The nanobody covered a patch of a PqqD family protein from an Anaerolineae bacterium where a short strand met neighboring helices. The strand offered backbone groups for hydrogen bonding, and beside it lay a hydrophobic surface bordered by acidic side chains.

Target sequence: MQATDTPRHSSQATHEMVGEEALVINLNSGSYYELNDTGARFWQLIDGQRTITDCARIIAADYEEVDIAEVEADLLELAAQFQAEGLIVI

Starting nanobody sequence: EVQLVESGGGLVQPGGSLRLSCAASGYPVSKMEVGWYRQAPGKGREFVAAIDWDGSIKYADSVKGRFTISRDNSKNTVYLQMNSLRAEDTAVYYCAAVIGKRFGLTYWGQGTQVTVSS

Modelled complex:
């Protein structure tokens, strides 16, 4: 997973918003995952066109006193987990 | 793929002990916050204990002094040692693991039944 990657949701993943949080389901495995409000925000920004860096800039703009580089590192880790769970594809 | 498998539940008499295990696969427990939660019939799910990635530990007041959470990184497993069990400890116990502090992604186990009855 690279900062210049443009992930998109897997056709086998679905989600439902619960307030500002999200429940994501892998339809192949039946596994489900909970995302907090910031994780759900990232999930909704994934569109196959935004890079991970793009997402980090958008999310960092939503929070005071946030280092964009730290947000990008956190999003790279989260995206790697989404990919490993079959929820996104590059 | 992360999976959490709880084990060690069962039937025990008041004053007895059980040790619950949460075996993780697909991600190192040393990089997770792992917690135990429980749900008794007719009640909501309540926090029991957690161990953070840096080893910091928290307990619910109702179990403090009786329950001990621990982590074995070499077995990728978190334990809950439950001593001096009481009837009110009867519940389904769930393991939950959180990856990421800012962008929390939570995985849940399927639960293990603990029944404290004479």
């Amino acid at each position: 997973m690279q900062a210049t990657d443009t992930p998109r949701h897997s056709s086998q993943a679905t989600h439902e918003m619960v307030g500002e949080e999200a429940l994501v389901i892998n339809l192949n495995s039946g596994s489900y995952y909970e995302l907090n409000d910031t994780g759900a925000r990232f999930w909704q920004l994934i569109d196959g066109q935004r890079t991970i860096t793009d997402c980090a800039r958008i999310i960092a703009a939503d929070y005071e006193e946030v280092d964009i580089a730290e947000v990008e590192a956190d999003l790279l880790e989260l995206a790697a987990q989404f990919q490993a769970e079959g929820l996104i594809v590059i | 793929e992360v999976q959490l498998v709880e084990s060690g539940g069962g039937l025990v008499q008041p004053g007895g002990s059980l040790r619950l295990s949460c075996a993780a696969s697909g991600y190192p427990v040393s990089k997770m916050e792992v917690g135990w939660y429980r749900q008794a019939p007719g009640k909501g799910r309540e926090f029991v204990a957690a161990i953070d990635w840096d080893g910091s530990i928290k307990y619910a007041d109702s179990v403090k002094g009786r329950f001990t959470i621990s982590r074995d990184n070499s077995k990728n497993t978190v334990y809950l040692q439950m001593n001096s069990l009481r009837a009110e400890d009867t519940a389904v116990y769930y393991c939950a693991a959180v990856i990421g502090k800012r962008f929390g992604l939570t995985y849940w186990g399927q639960g293990t039944q603990v029944t404290v009855s004479s």

All structures and binding outcomes described here came from computational prediction, and none was measured. Residues are numbered sequentially along each chain, without an antibody numbering scheme.

At the start, the binder's CDR3 loop made most of the contacts. It ran along the target's strand, Tyr32 to Leu35, past Asn36, and onto the helical surface around Asp74, Leu78 and Phe82. The binder's Tyr27, in CDR1, and its N-terminus met the helix carrying the target's Glu77, Gln81 and Glu85. At each step, a script made one mutation in the parent sequence, meaning the best design up to that point.

## Step 1: T106D

T106D, in CDR3, was predicted to impair binding severely. The binder's Thr106 had formed a backbone-to-backbone hydrogen bond with the target's Glu34, and the mutant could not be placed reliably on the target. Aspartate has the same backbone groups, so the side chain was the likely problem: it would bring a negative charge near Glu34, and it favors an extended strand less than threonine does. Thr106 stayed.

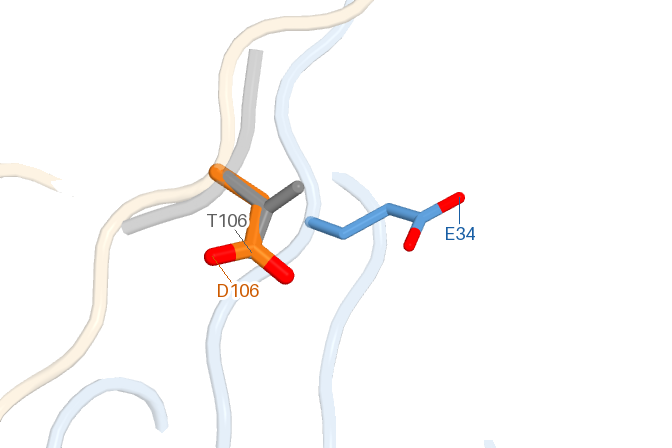
T106D beside the target's Glu34, with the old side chain in gray, the new one in orange and target residues in blue. Throughout, dashed lines are the polar contacts of just the one model drawn; a bond that most other predictions lack is treated as absent in the text.

## Step 2: F103S

F103S, also in CDR3, gave a poorer predicted binder. The ring of Phe103 had rested against the target's Thr38, Gly39, Ile59, Val71, Asp74, Leu75 and Leu78, a mostly nonpolar pocket. With serine, no dependable binding mode emerged. A hydroxyl may have been ill suited to those surroundings, since burying a polar group without a partner is costly. The mutation was dropped.

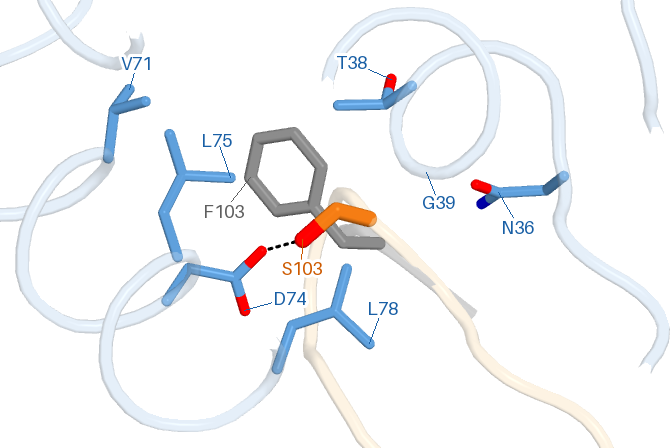
F103S with the target's Thr38, Gly39, Val71, Asp74, Leu75 and Leu78.

## Step 3: R102K

R102K, at the adjacent CDR3 position, was expected to reduce affinity sharply. Arg102 had formed salt bridges with the target's Glu70 and Asp74, along with backbone-mediated hydrogen bonds to Asn36 and Thr38. The lysine variant's placement was too uncertain for its contacts to be read. Positive charge alone evidently did not suffice, perhaps because lysine's compact amine cannot reproduce the broad, flat end of arginine. The parent sequence was unchanged.

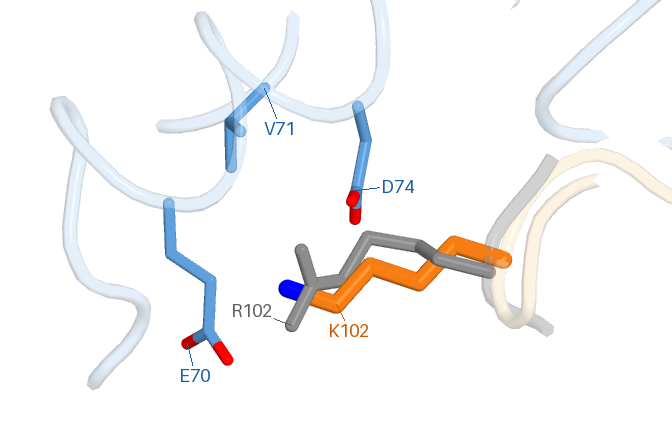
R102K near the target's Glu70, Val71 and Asp74.

## Step 4: F103A

F103A was predicted to improve binding. Of all the target residues the phenylalanine had touched, alanine reached only Thr38, and the binder's Arg102 also lost its hydrogen bond to that residue. The contacts therefore did not explain the gain. Possibly the ring had been a tight fit, and a methyl group relieved the crowding without adding serine's polarity. A long list of contacts need not mean that a residue is well suited to its site. F103A entered the parent sequence.

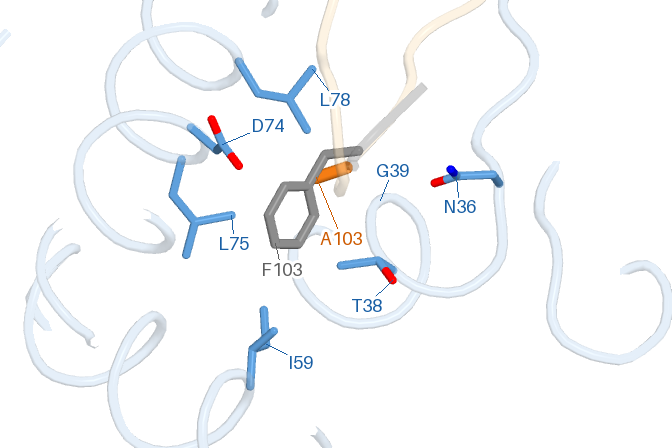
F103A with the target's Thr38, Gly39, Ile59, Asp74, Leu75 and Leu78.

## Step 5: L105V

L105V, further along CDR3, left predicted affinity about the same. Leu105 had sat among the target's Tyr33, Leu35, Leu78 and Phe82, where strand and helix formed a hydrophobic patch. The shorter valine no longer reached Phe82 but kept the other contacts, suggesting some tolerance for size among nonpolar side chains. With nothing gained, leucine was retained.

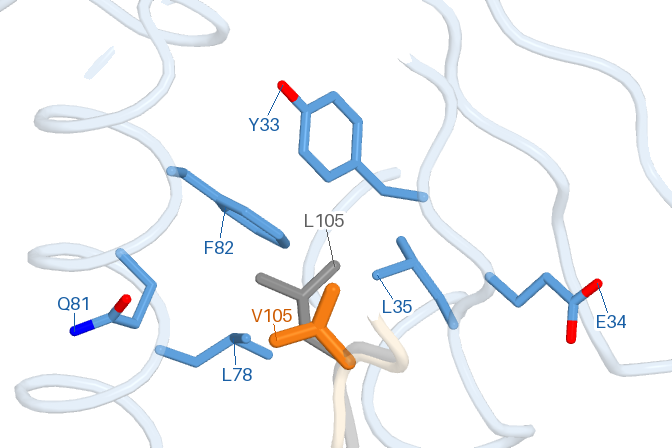
L105V among the target's Tyr33, Leu35, Leu78 and Phe82.

## Step 6: L105P

L105P made for a much poorer predicted binder. Whereas leucine had nestled into the hydrophobic patch, the proline variant had no well-defined position on the target. Proline is nonpolar, but its ring restricts the backbone and removes an amide hydrogen. That probably disturbed a stretch in which both neighbors, the binder's Gly104 and Thr106, made backbone hydrogen bonds to the target. It was not carried forward.

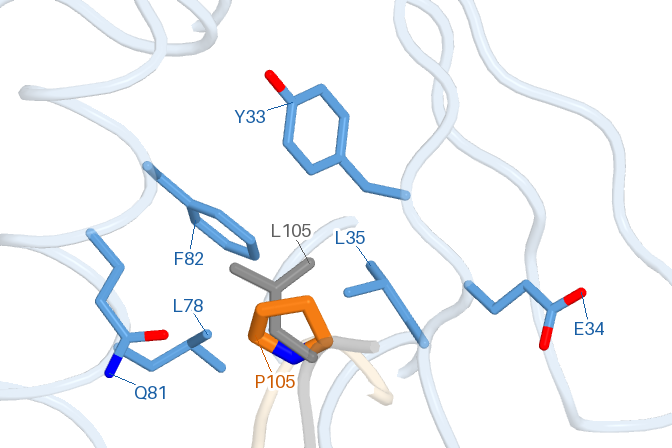
L105P with the target's Tyr33, Glu34, Leu35, Leu78 and Phe82.

## Step 7: L105Q

L105Q was expected to reduce affinity greatly. No trustworthy complex was obtained to compare with leucine's contacts. Glutamine is close to leucine in size and leaves the backbone free, so polarity was the likelier cause. Its amide would have to give up water to lie against the target's Leu35, Leu78 and Phe82, whose side chains offer no hydrogen bonds in return. Leucine again stayed.

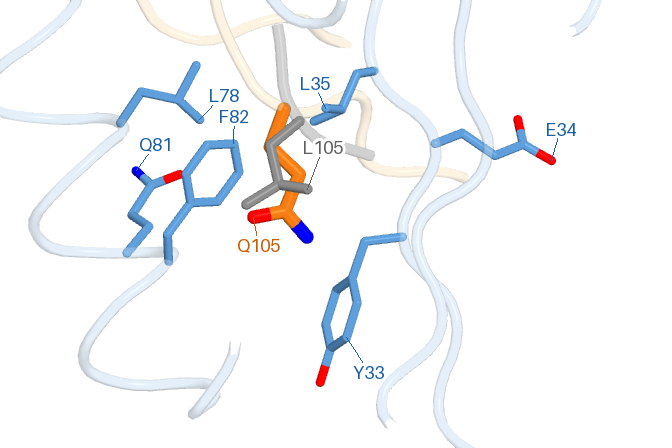
L105Q facing the target's Tyr33, Leu35, Leu78 and Phe82.

## Step 8: R102M

With R102M, predicted binding was essentially unchanged. In this parent sequence, Arg102 had a salt bridge to the target's Glu70 and a backbone-mediated hydrogen bond to Asn36. Methionine gave up the salt bridge, kept the Asn36 bond and lay against Thr38, Val66 and Val71. Backbone-mediated bonds to the target's Asp74 appeared from binder positions 101, 102 and 103, and the binder's Tyr27 pressed against Glu77. These gains seemed to offset the lost ion pair, so charge was not essential here. Arginine remained in the parent sequence.

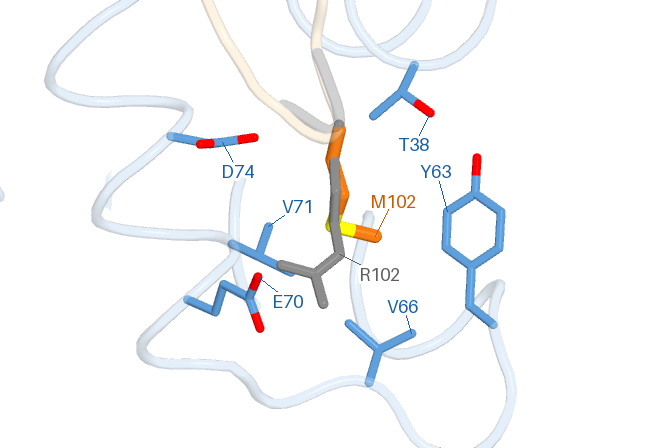
R102M with the target's Thr38, Val66, Glu70, Val71 and Asp74.

## Step 9: R102Q

R102Q was predicted to impair binding. Like methionine, glutamine lost the Glu70 salt bridge and touched the target's Val66 and Val71, and the same new contacts with Asp74 and Glu77 appeared. It also made backbone-mediated hydrogen bonds to Asn36 and Thr38, while the binder's Tyr107 lost contact with Glu85. A polar amide may have been a weaker partner for the valines than methionine's nonpolar chain, leaving the missing salt bridge uncompensated. The mutation was discarded.

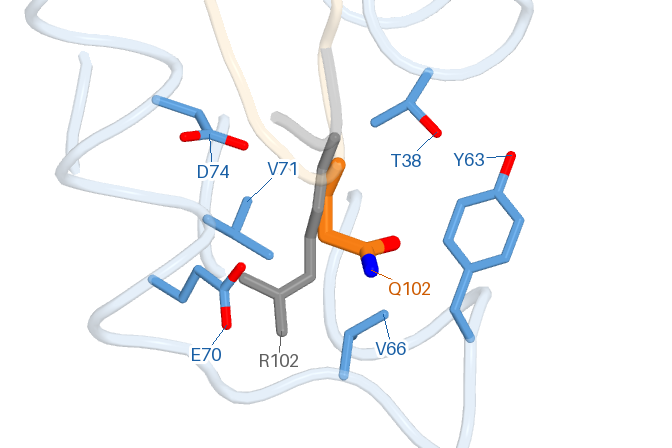
R102Q beside the target's Thr38, Val66, Glu70, Val71 and Asp74.

## Step 10: A103N

A103N was expected to lower affinity by a wide margin. Ala103 had touched the target's Thr38, and with asparagine the prediction did not settle on a convincing complex. Size alone was an unlikely explanation, since the larger phenylalanine had been accommodated. As with serine, a polar group at this mostly nonpolar site seemed the more plausible fault. Alanine was kept.

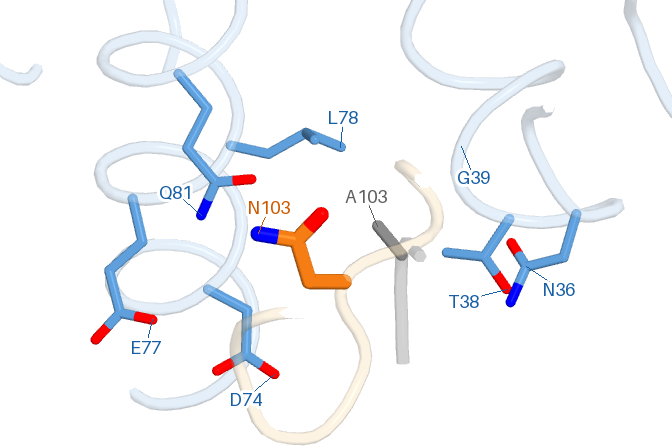
A103N near the target's Asn36, Thr38, Gly39, Asp74 and Leu78.

## Step 11: K101I

K101I, in CDR3, produced a far poorer predicted binder. Lys101 had only grazed the target's Asp74, yet the isoleucine variant could not be positioned with any certainty. So slight a contact did not account for the loss. Lysine may have supplied a general attraction to the acidic surface, or the β-branched isoleucine may have altered the shape of the loop. Lys101 stayed.

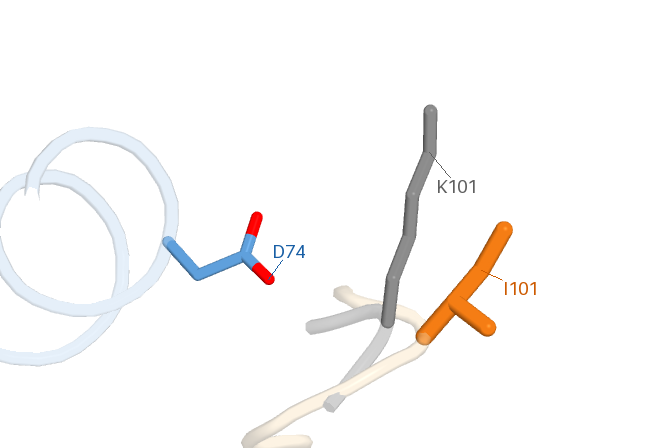
K101I next to the target's Asp74.

## Step 12: Y27F

Y27F, in CDR1, had no appreciable effect on predicted binding. Tyr27 had hydrogen-bonded to the target's Glu77 and leaned on Gln81, and phenylalanine kept only the Gln81 contact. The hydroxyl apparently contributed little, as is common at the edge of an interface, where water competes for the same partners. The parent sequence kept its tyrosine.

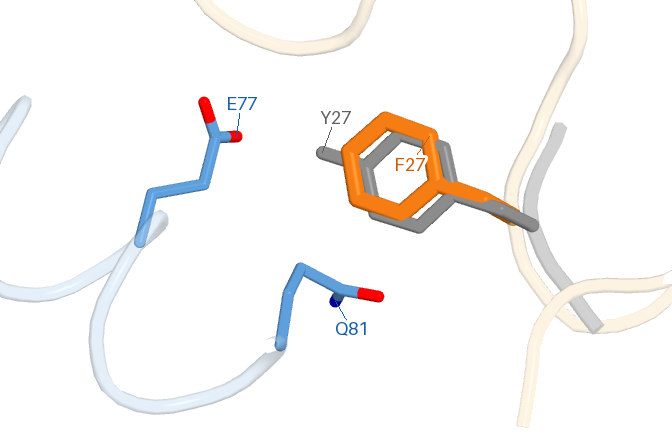
Y27F with the target's Glu77 and Gln81.

## Step 13: R102G

R102G was predicted to impair binding heavily. Glycine retained the backbone-mediated hydrogen bond to the target's Asn36 and added one to Asp74, but it had neither arginine's salt bridge to Glu70 nor methionine's contacts with the valines. Backbone bonds alone thus appeared insufficient, and glycine's flexibility may also have loosened the loop. The mutation was not adopted.

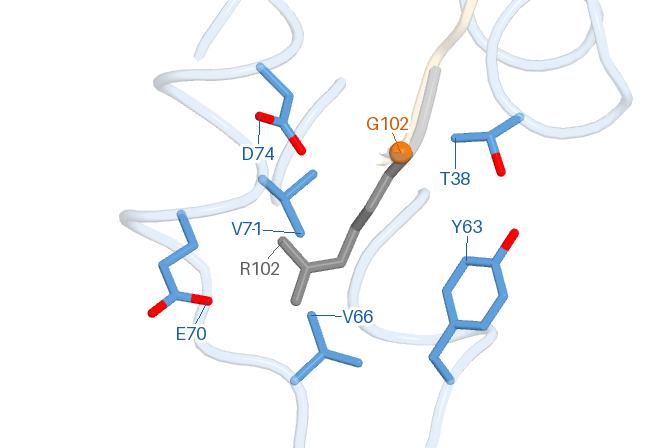
R102G with the target's Thr38, Val66, Glu70, Val71 and Asp74.

## Step 14: A103G

A103G was expected to reduce affinity substantially. It removed the methyl group at the position that had touched the target's Thr38, and no reliable arrangement of the complex was found. It also placed a glycine directly before the binder's Gly104, which could have left the loop too floppy to hold its bound shape. Smaller was evidently not always better, and Ala103 remained.

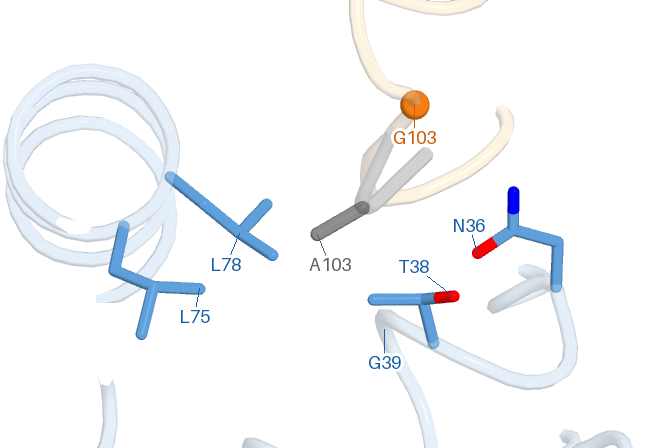
A103G, laid onto the earlier design's pose, with the target's Asn36, Thr38, Gly39, Leu75 and Leu78.

## Step 15: L105M

L105M was expected to enhance affinity. Methionine preserved leucine's contacts with the target's Tyr33, Leu35, Leu78 and Phe82, and extended to Gln81. Its longer, unbranched chain probably adapted more closely to the patch, without the polarity of glutamine or the backbone restriction of proline. L105M joined F103A in the parent sequence.

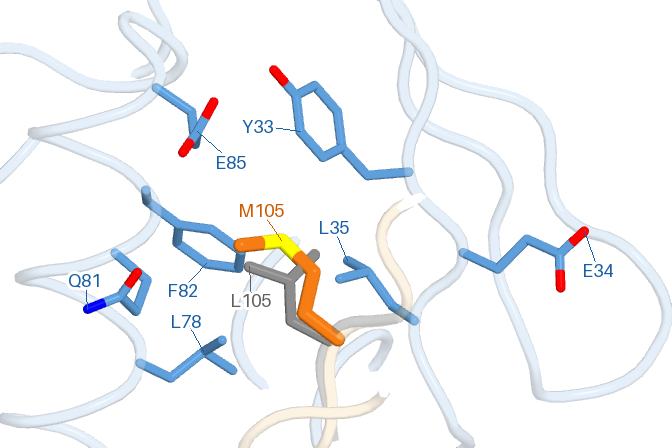
L105M among the target's Tyr33, Leu35, Leu78, Gln81 and Phe82.

## Step 16: Y107F

Y107F, at the end of CDR3, gave a better predicted binder. Tyr107 had lain against the target's Tyr33 and Glu85 and hydrogen-bonded to Gln81. Phenylalanine kept the ring contacts but lost that bond, and the binder's Met105 also lost touch with Gln81. Because contacts were only lost, they offered no direct explanation. The hydroxyl may have cost more to strip of water than its bond repaid. The mutation was kept.

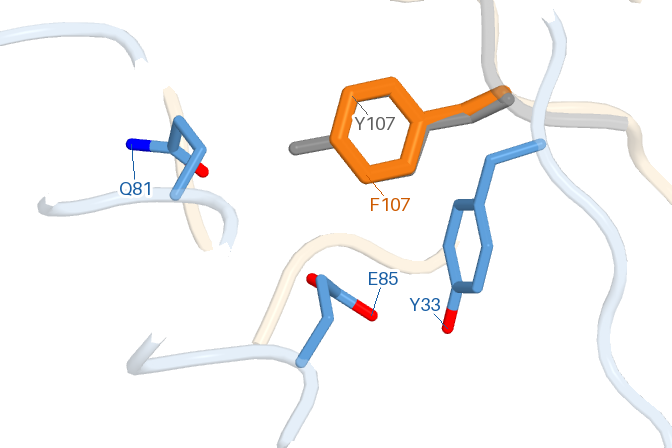
Y107F with the target's Tyr33, Gln81 and Glu85.

## The resulting design

The best design overall carried F103A+L105M+Y107F. It was a far better predicted binder than the starting nanobody, and its interface was modelled with confidence.

Final nanobody sequence: EVQLVESGGGLVQPGGSLRLSCAASGYPVSKMEVGWYRQAPGKGREFVAAIDWDGSIKYADSVKGRFTISRDNSKNTVYLQMNSLRAEDTAVYYCAAVIGKRAGMTFWGQGTQVTVSS

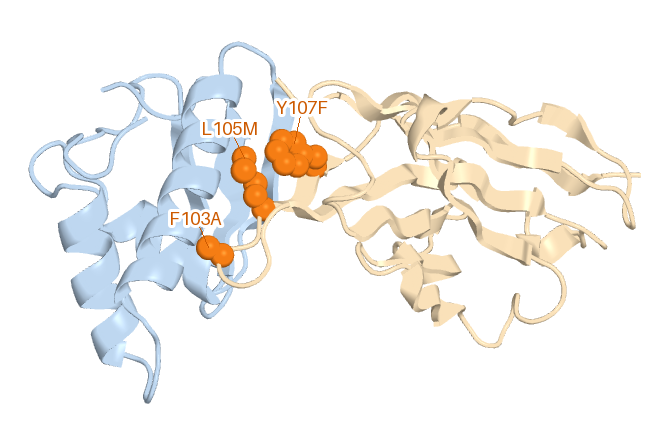
The whole final complex, with the target in pale blue, the binder in pale orange and the side chains that differ from the start as orange spheres.

## What the predictions favored

The predictions favored an interface carried by CDR3. The binder's Gly104 and Thr106 paired their backbones with the target's Asn36 and Glu34, while framework Trp108 lay against the target's Tyr32 and Glu34. Position 105 called for a nonpolar side chain facing the target's Tyr33, Leu35, Leu78 and Phe82, with methionine ahead of leucine and valine. Position 103 did best with alanine against the target's Thr38, ahead of even a pocket-filling phenylalanine. At 107, phenylalanine was preferred to tyrosine against the target's Tyr33 and Glu85, whereas either ring served at 27.

Position 102 accepted arginine, which paired with the target's Glu70 and Asp74 in the final model, or methionine, which lay against Val66 and Val71. Lys101 was worth keeping despite its slight contact, although only isoleucine was tried in its place.

The changes to avoid were polar side chains at 103 or 105, glycine at 102 or 103, proline at 105, lysine or glutamine at 102, and aspartate at 106 beside the target's Glu34. Overall, the predictions favored an undisturbed CDR3 backbone and well-fitting nonpolar side chains over the largest possible set of contacts.